# Editing a minibinder against a Pontibacter RNA 2',3'-cyclic phosphodiesterase

Target, RNA 2',3'-cyclic phosphodiesterase from Pontibacter (possibly one domain): MGQTTRLFIAAPLPDGLKQFFTEQASRYKSDAIRQVPTENLHLTLYFIGNVPASQLPAIEDVTAHMAQQFAPFTLYLEAIEPGPKPRSPRLIWARFKNQPDFAQLSRSLTQALSDEPSLNREPKPHVTLARFRKDRPVPHDLETHYPDAPITLQVNEIAVWHSELGSPHPRYCILQRYPLTGNHPDGKTV

Starting binder: VFVDATEEELKKLYEEDKEDQKEYLEENGMGEEEAEKVVEKLYKRAEREGDLSNFPKYMAAYLAKN

Structure prediction before any mutation:
């Protein structure tokens, strides 16, 4: 017997953007597609999973420390499309243009939580809007939608999120928010 | 926010983590077959060691290296 908590690190989205993404996802009409609830939409930096409850203070300390090392940054929506692979999609996502601050923050969190040297993997900023049902054929001929004007996400904070099991979807809540208060991206520390 | 779980309930929770970790790898560019193999290998390692809480740590180490 043990006490656990299921965690991930993500940036919350403004309500207007969540409503926009929900509306965009609803354009993919299929009995094979399950839309993510509006309240569950988020920008993942790092997925942790279930950990012993005793690890929560250390995870919060790491997250707080990383938030102090990074300045706020802006993401630009590139497309809403099937993904992660165009030929074998499993979900619908909002994909943002690659952004160095996002990539460095995501890698730094991964490194800090693994005790390993950082890798040069380029994390891709995205928000999952819907997932394909596994008990249905993969939908065909799903469209890619490009924004007509710049759509942005201003990332001013990150958070430690808790995931509660639930039906038909898990319920997410924020345990603690951490404003990005750094002066420079990783590699220049005050 | 904490879950007070039996051994059987903990195993179910960590099996759900396998699916989420697989999806996370896929969202970050890994193919489905490769993601499945990585997740299963690291989960079985933690299971053989008798402590499934090591699974997230092994996933973090894998992601840092790859």
């Amino acid at each position: 017997m043990g006490q656990t908590t299921r965690l991930f690190i993500a940036a919350p989205l403004p309500d207007g953007l969540k409503q926009f993404f929900t509306e965009q996802a609803s354009r993919y009409k299929s009995d094979a597609i399950r839309q993510v609830p509006t309240e569950n939409l988020h920008l993942t930096l790092y997925f942790i999973g279930n950990v012993p409850a005793s690890q929560l203070p250390a995870i919060e300390d790491v997250t707080a420390h990383m938030a102090q090392q990074f300045a706020p940054f802006t993401l630009y929506l590139e497309a809403i499309e099937p993904g992660p692979k165009p030929r074998s999609p499993r979900l619908i996502w909002a994909r943002f243009k690659n952004q160095p601050d996002f990539a460095q923050l995501s890698r730094s969190l991964t490194q800090a939580l693994s005790d390993e040297p950082s890798l040069n993997r380029e994390p891709k900023p995205h928000v999952t809007l819907a997932r394909f049902r596994k008990d249905r054929p993969v939908p065909h001929d799903l469209e890619t939608h490009y924004p007509d004007a710049p759509i942005t996400l201003q990332v001013n904070e990150i958070a430690v999120w808790h995931s509660e099991l639930g039906s038909p979807h898990p319920r997410y809540c924020i345990l603690q928010r951490y404003p990005l208060t750094g002066n420079h991206p990783d590699g220049k520390t005050v | 926010v904490f879950v007070d779980a039996t051994e059987e309930e903990l195993k179910k929770l960590y099996e759900e983590d396998k699916e989420d970790q697989k999806e996370y790898l896929e969202e970050n560019g890994m193919g489905e077959e490769e993601a499945e193999k990585v997740v299963e290998k690291l989960y079985k390692r933690a299971e053989r060691e008798g402590d499934l809480s090591n699974f997230p740590k092994y996933m973090a180490a894998y992601l840092a290296k790859n």

Nothing here was tested experimentally; all structures and effects on binding are model predictions.

## E16K and Q21F

What do E16K and Q21F, in the binder's first helix, do together?

The pair is predicted to improve binding greatly and becomes the working design. K16 keeps the contact with target L165 and adds R6. F21 gives up glutamine's hydrogen bond to the target's I48 backbone but stays against F47, plausibly a good partner for an aromatic ring. This trial cannot apportion the credit.

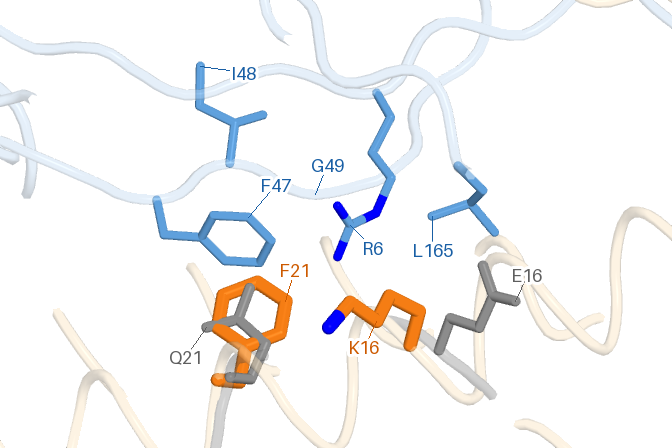
Q21F and E16K near target R6, F47, I48 and L165, with old side chains gray, new ones orange and target residues blue. These views use one predicted model apiece and draw its polar contacts as dashes; some don't hold up in repeat predictions, and the text doesn't count them.

## E26D and A61Y

How does the binder fare with E26D in helix 1 and A61Y in helix 3?

It ranks lower, and both edits are dropped. D26 preserves the salt bridge to target R90, and Y61 rests against target E116, which alanine only grazed. Elsewhere, binder E23 and Y24 lose contact with target L91 and Y46, respectively. Either edit could be responsible.

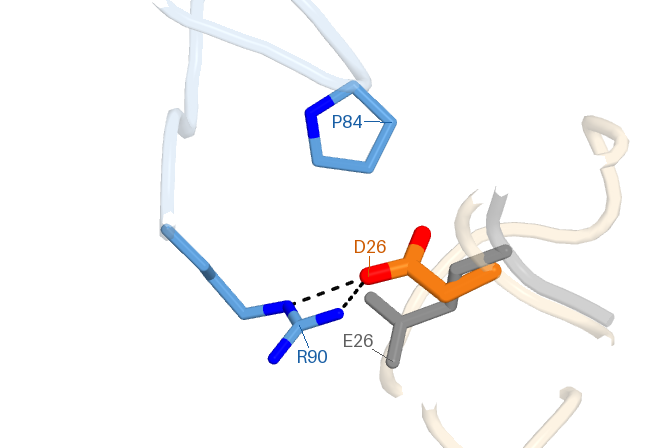
E26D beside target P84 and R90.

## K16G

What follows from removing a side chain with K16G?

The edit is predicted to be strongly deleterious, so K16 stays. Glycine loses target L165 and scarcely reaches R6. The missing contacts probably matter, and glycine may also destabilize the helix.

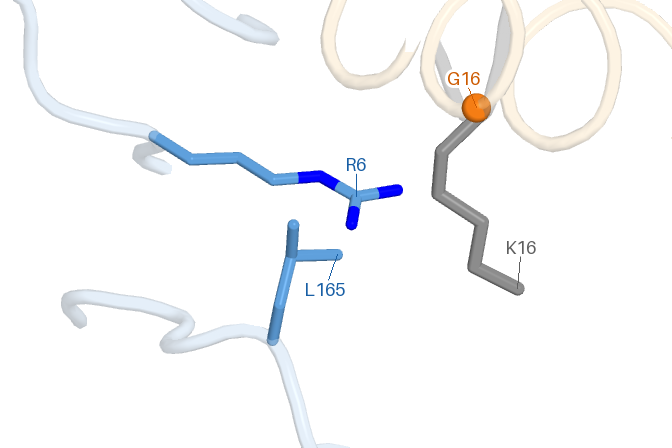
K16G beside target R6 and L165.

## E27D

How does E27D, which shortens an acid in helix 1, compare?

It ranks far worse and is discarded. Glutamate contacts target L91, W93 and H126 and hydrogen-bonds to H126 and T128. Aspartate retains only L91, despite gaining a salt bridge to R131. This site appears to need reach as well as charge.

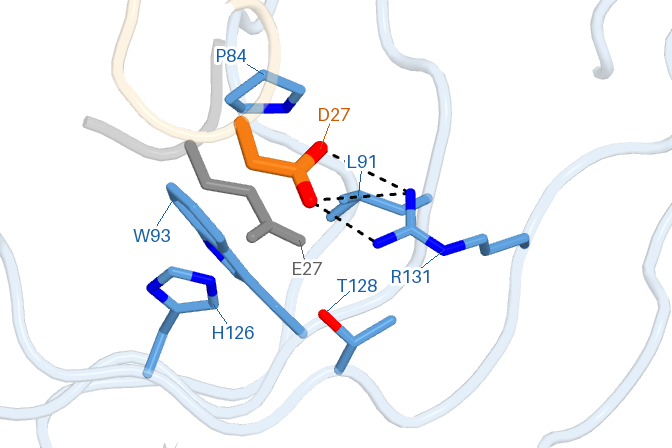
E27D among target L91, W93, H126, T128 and R131.

## E23W

What happens when E23W replaces an acid in helix 1 with a large ring?

The edit is expected to enhance affinity and joins the working design. W23 keeps contact with target L91 and R131 and adds R90. The salt bridge from position 23 to R131 disappears, but binder E27 forms one instead. Tryptophan's broad face probably suits the leucine and the long arginine side chains.

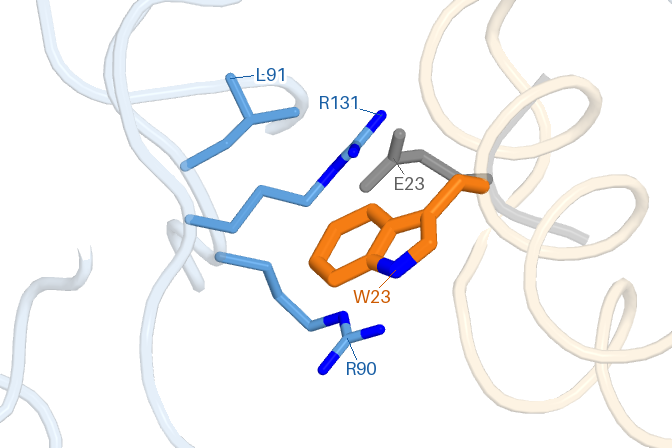
E23W beside target R90, L91 and R131.

## F21M

What does F21M do opposite target F47?

It is predicted to impair binding severely, and F21 remains. The variant cannot be placed reliably, so its contacts are unknown. Flexible methionine may be a poor substitute for a flat ring, although both are hydrophobic.

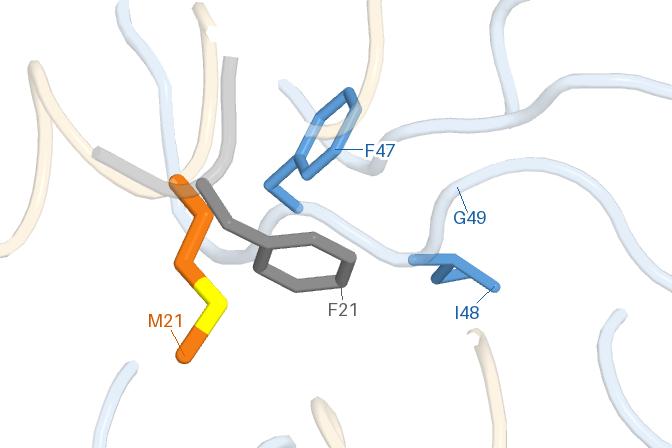
F21M overlaid on the earlier pose, near target F47, I48 and G49.

## V1T and E26R

What is the effect of V1T at the binder's N-terminus together with E26R?

The pair ranks far lower, with no dependable pose, and is set aside. V1 lay against target H162 and made backbone hydrogen bonds to T5 and H162, while E26 paired with R90. An arginine facing R90 could be repelled, but the edits are not tested separately.

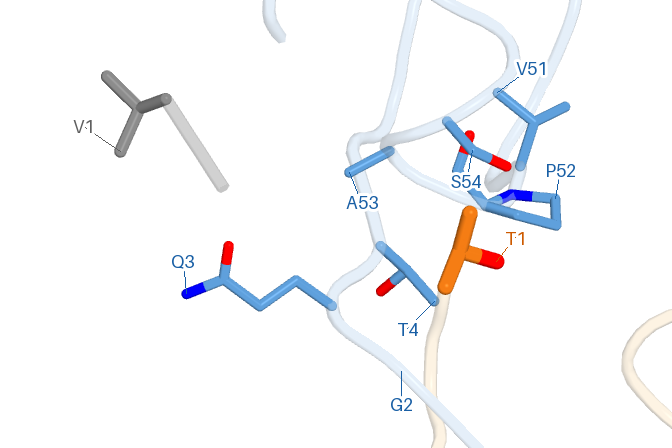
V1T overlaid on the earlier pose, near target Q3, T4, P52 and A53.

## P56R

How does P56R in helix 3 turn out?

It is expected to reduce affinity sharply and is not kept. Proline only brushes target I48 and N50, and the variant's placement is uncertain. Such light contacts do not explain the result; crowding or a change in the binder's fold might.

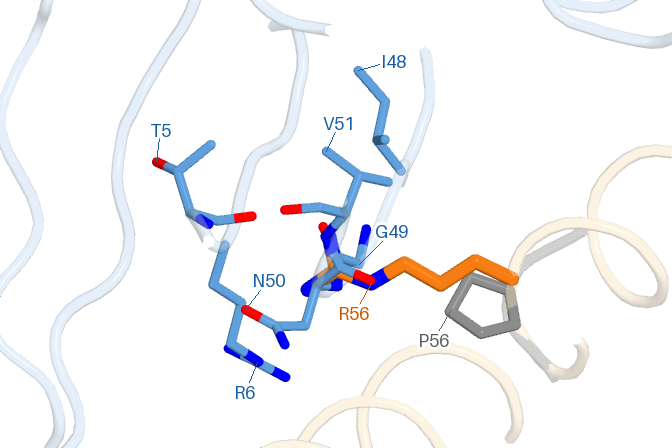
P56R overlaid on the earlier pose, near target R6, I48, N50 and V51.

## F21Q

What happens when F21Q restores the starting residue?

The reversion ranks far worse, so phenylalanine stays. Q21 touches target F47 and regains the hydrogen bond to the I48 backbone, but binder K16 loses target R6 and binder E27 no longer nestles against H126. This isolates F21's value in the working design: its ring seems to outweigh that hydrogen bond.

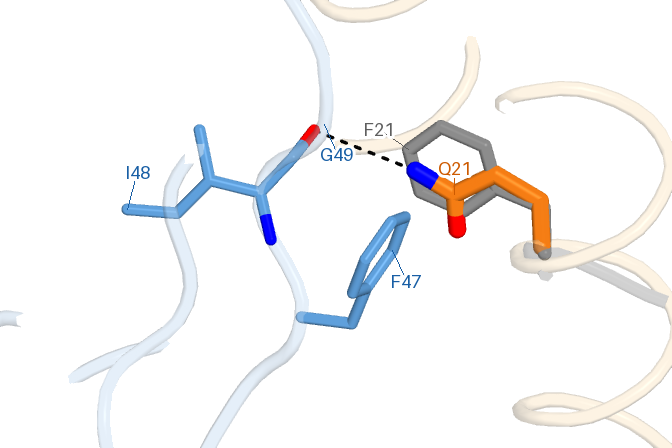
F21Q beside target F47, I48 and G49.

## V3A and G31E

How do the loop edits V3A and G31E compare with the working design?

Together they are predicted to be neutral and are not adopted. A3 loses valine's backbone hydrogen bond with target T4. E31 forms a salt bridge to target K85, which glycine hardly touched. The effects may cancel, or both may be small.

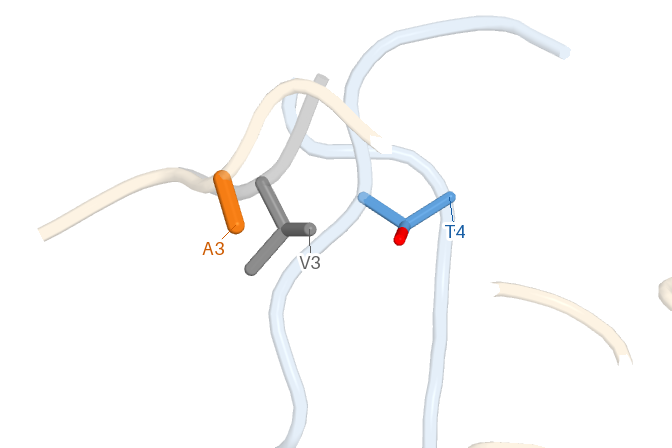
V3A beside target T4.

## K16A and F21Y

What comes of combining K16A with F21Y?

The combination ranks lower and is dropped. A16 keeps target L165 but loses R6. Y21 keeps target F47, while adding contact with I48 and a hydrogen bond to its backbone. Losing R6 is a plausible cost, as with K16G, but tyrosine's own effect is unresolved.

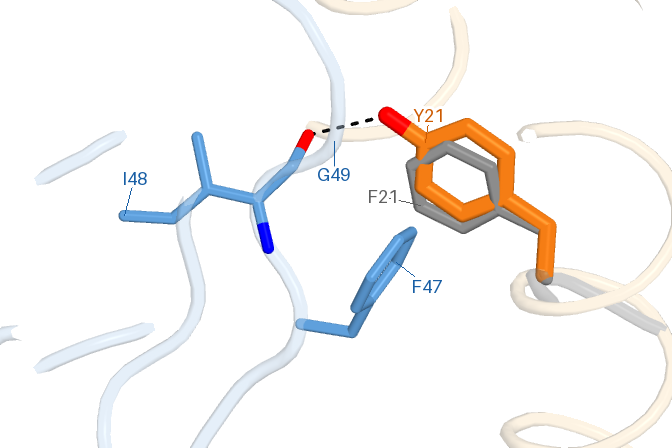
F21Y beside target F47, I48 and G49.

## D17W

What does tryptophan do in helix 1 as D17W?

It is predicted to be highly deleterious, giving no trustworthy pose, and D17 is retained. Aspartate forms a salt bridge with target R6, sits against G49 and N50, and hydrogen-bonds to the N50 backbone. Tryptophan cannot supply the charge and is probably too bulky.

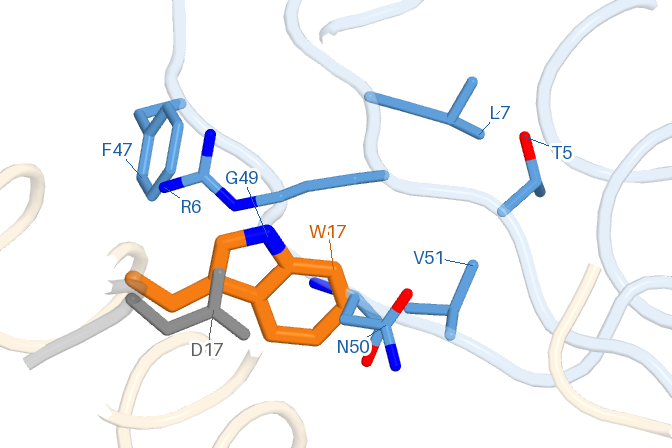
D17W overlaid on the earlier pose, near target R6, F47, G49 and N50.

## A64Q

How does A64Q near the binder's C-terminus fare?

It ranks far worse and is left behind. A64 sits against target E116, with its backbone hydrogen-bonded to S118. The variant has no reliable pose, but a longer side chain may obstruct this close approach.

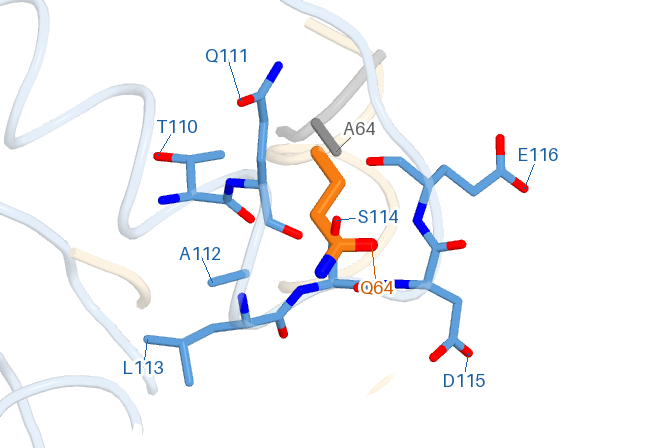
A64Q overlaid on the earlier pose, near target T110, S114 and E116.

## V1M and A64I

What happens with V1M and A64I, at opposite ends of the binder?

The pair is predicted to impair binding greatly and is not carried forward. Without a credible pose, the fate of the contacts from V1 to target H162 and from A64 to target E116 is unknown. Crowding at position 64 would fit A64Q, though M1 may contribute.

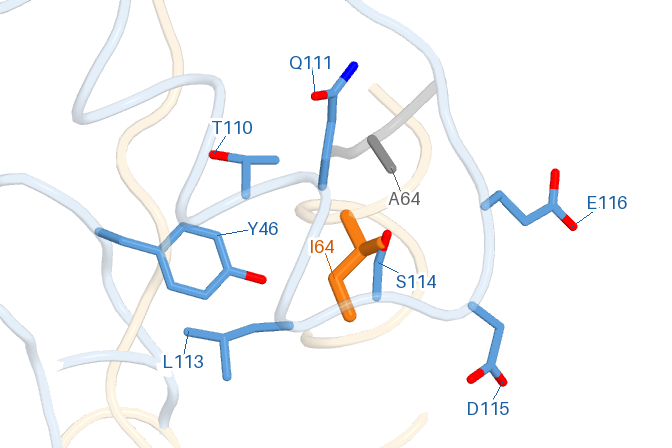
A64I overlaid on the earlier pose, near target Y46, S114 and E116.

## K12N

What difference does K12N make in helix 1?

Predicted binding is essentially unchanged, and the working design keeps K12. Both residues only skim target L165, suggesting that this position contributes little to the interface.

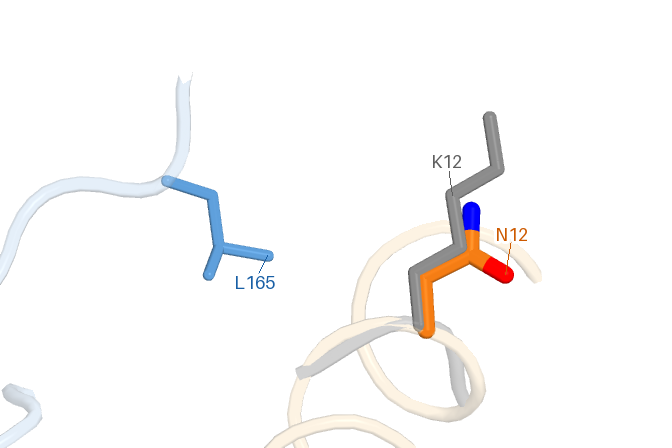
K12N beside target L165.

## L13E

What about L13E, one position along?

This edit is expected to reduce affinity greatly and is discarded. Leucine lies against target N50 and L165, whereas the glutamate variant cannot be positioned with confidence. A charge probably suits this partly nonpolar contact poorly.

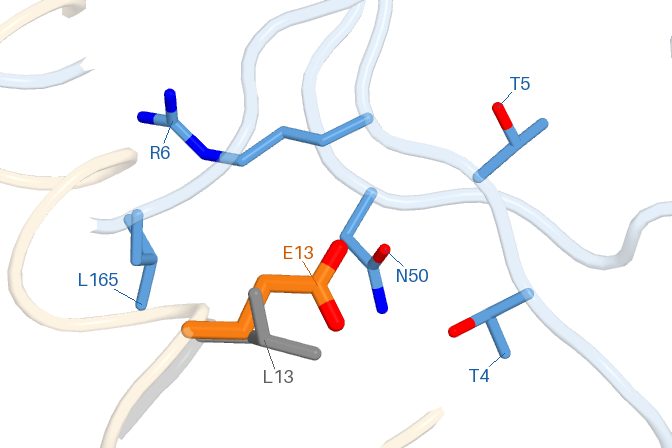
L13E overlaid on the earlier pose, near target R6, N50 and L165.

## L13M and E26D

How do L13M and E26D perform together?

They rank far lower, with an uncertain pose, and neither is kept. Methionine may fit target N50 and L165 less well than leucine, or the shorter acid may sit less well against target R90. E26D also appeared in an earlier lower-ranking pair, but is never tested alone.

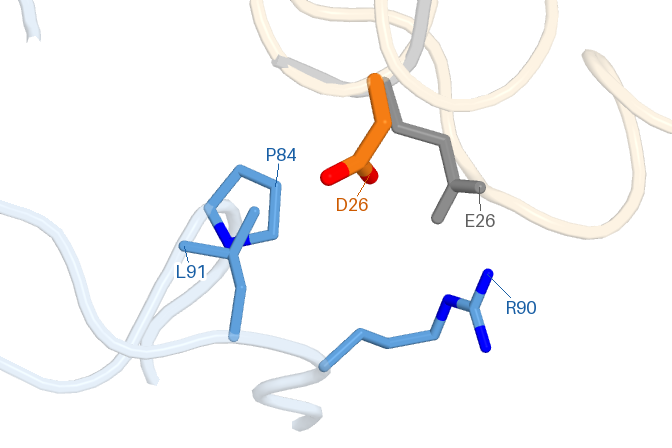
E26D overlaid on the earlier pose, near target P84, R90 and L91.

## The resulting design

The best design overall carries E16K, Q21F and E23W. It ranks far higher than the start, and its interface is predicted with confidence.

Final binder: VFVDATEEELKKLYEKDKEDFKWYLEENGMGEEEAEKVVEKLYKRAEREGDLSNFPKYMAAYLAKN

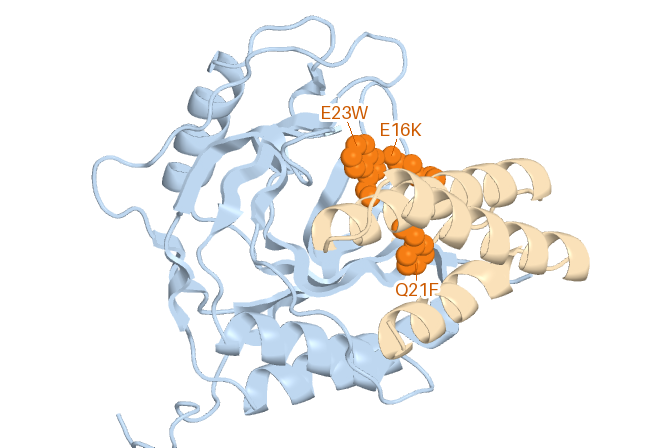
The final complex, with the target pale blue, the binder pale orange and side chains that differ from the start as orange spheres.

## What this target wants

The predictions favor an interface carried mainly by the binder's first helix. They call for phenylalanine at 21 against target F47 and tryptophan at 23 against target R90, L91 and R131. They also favor leucine at 13 and lysine at 16 beside target L165, a small acid at 17 for target R6 and N50, and glutamate at 27, long enough to reach target H126 and T128.

In helix 3, P56 and the small A64 are best preserved. Binder V1 and E26 are reasonable to keep, though they were only changed in pairs, while position 12 appears more tolerant.

The predictions disfavor charge at 13, glycine at 16, bulk at 17, 56 or 64, methionine or glutamine at 21, and a shorter acid at 27. A new hydrogen bond or salt bridge is no guarantee of better predicted binding, especially when other contacts are lost.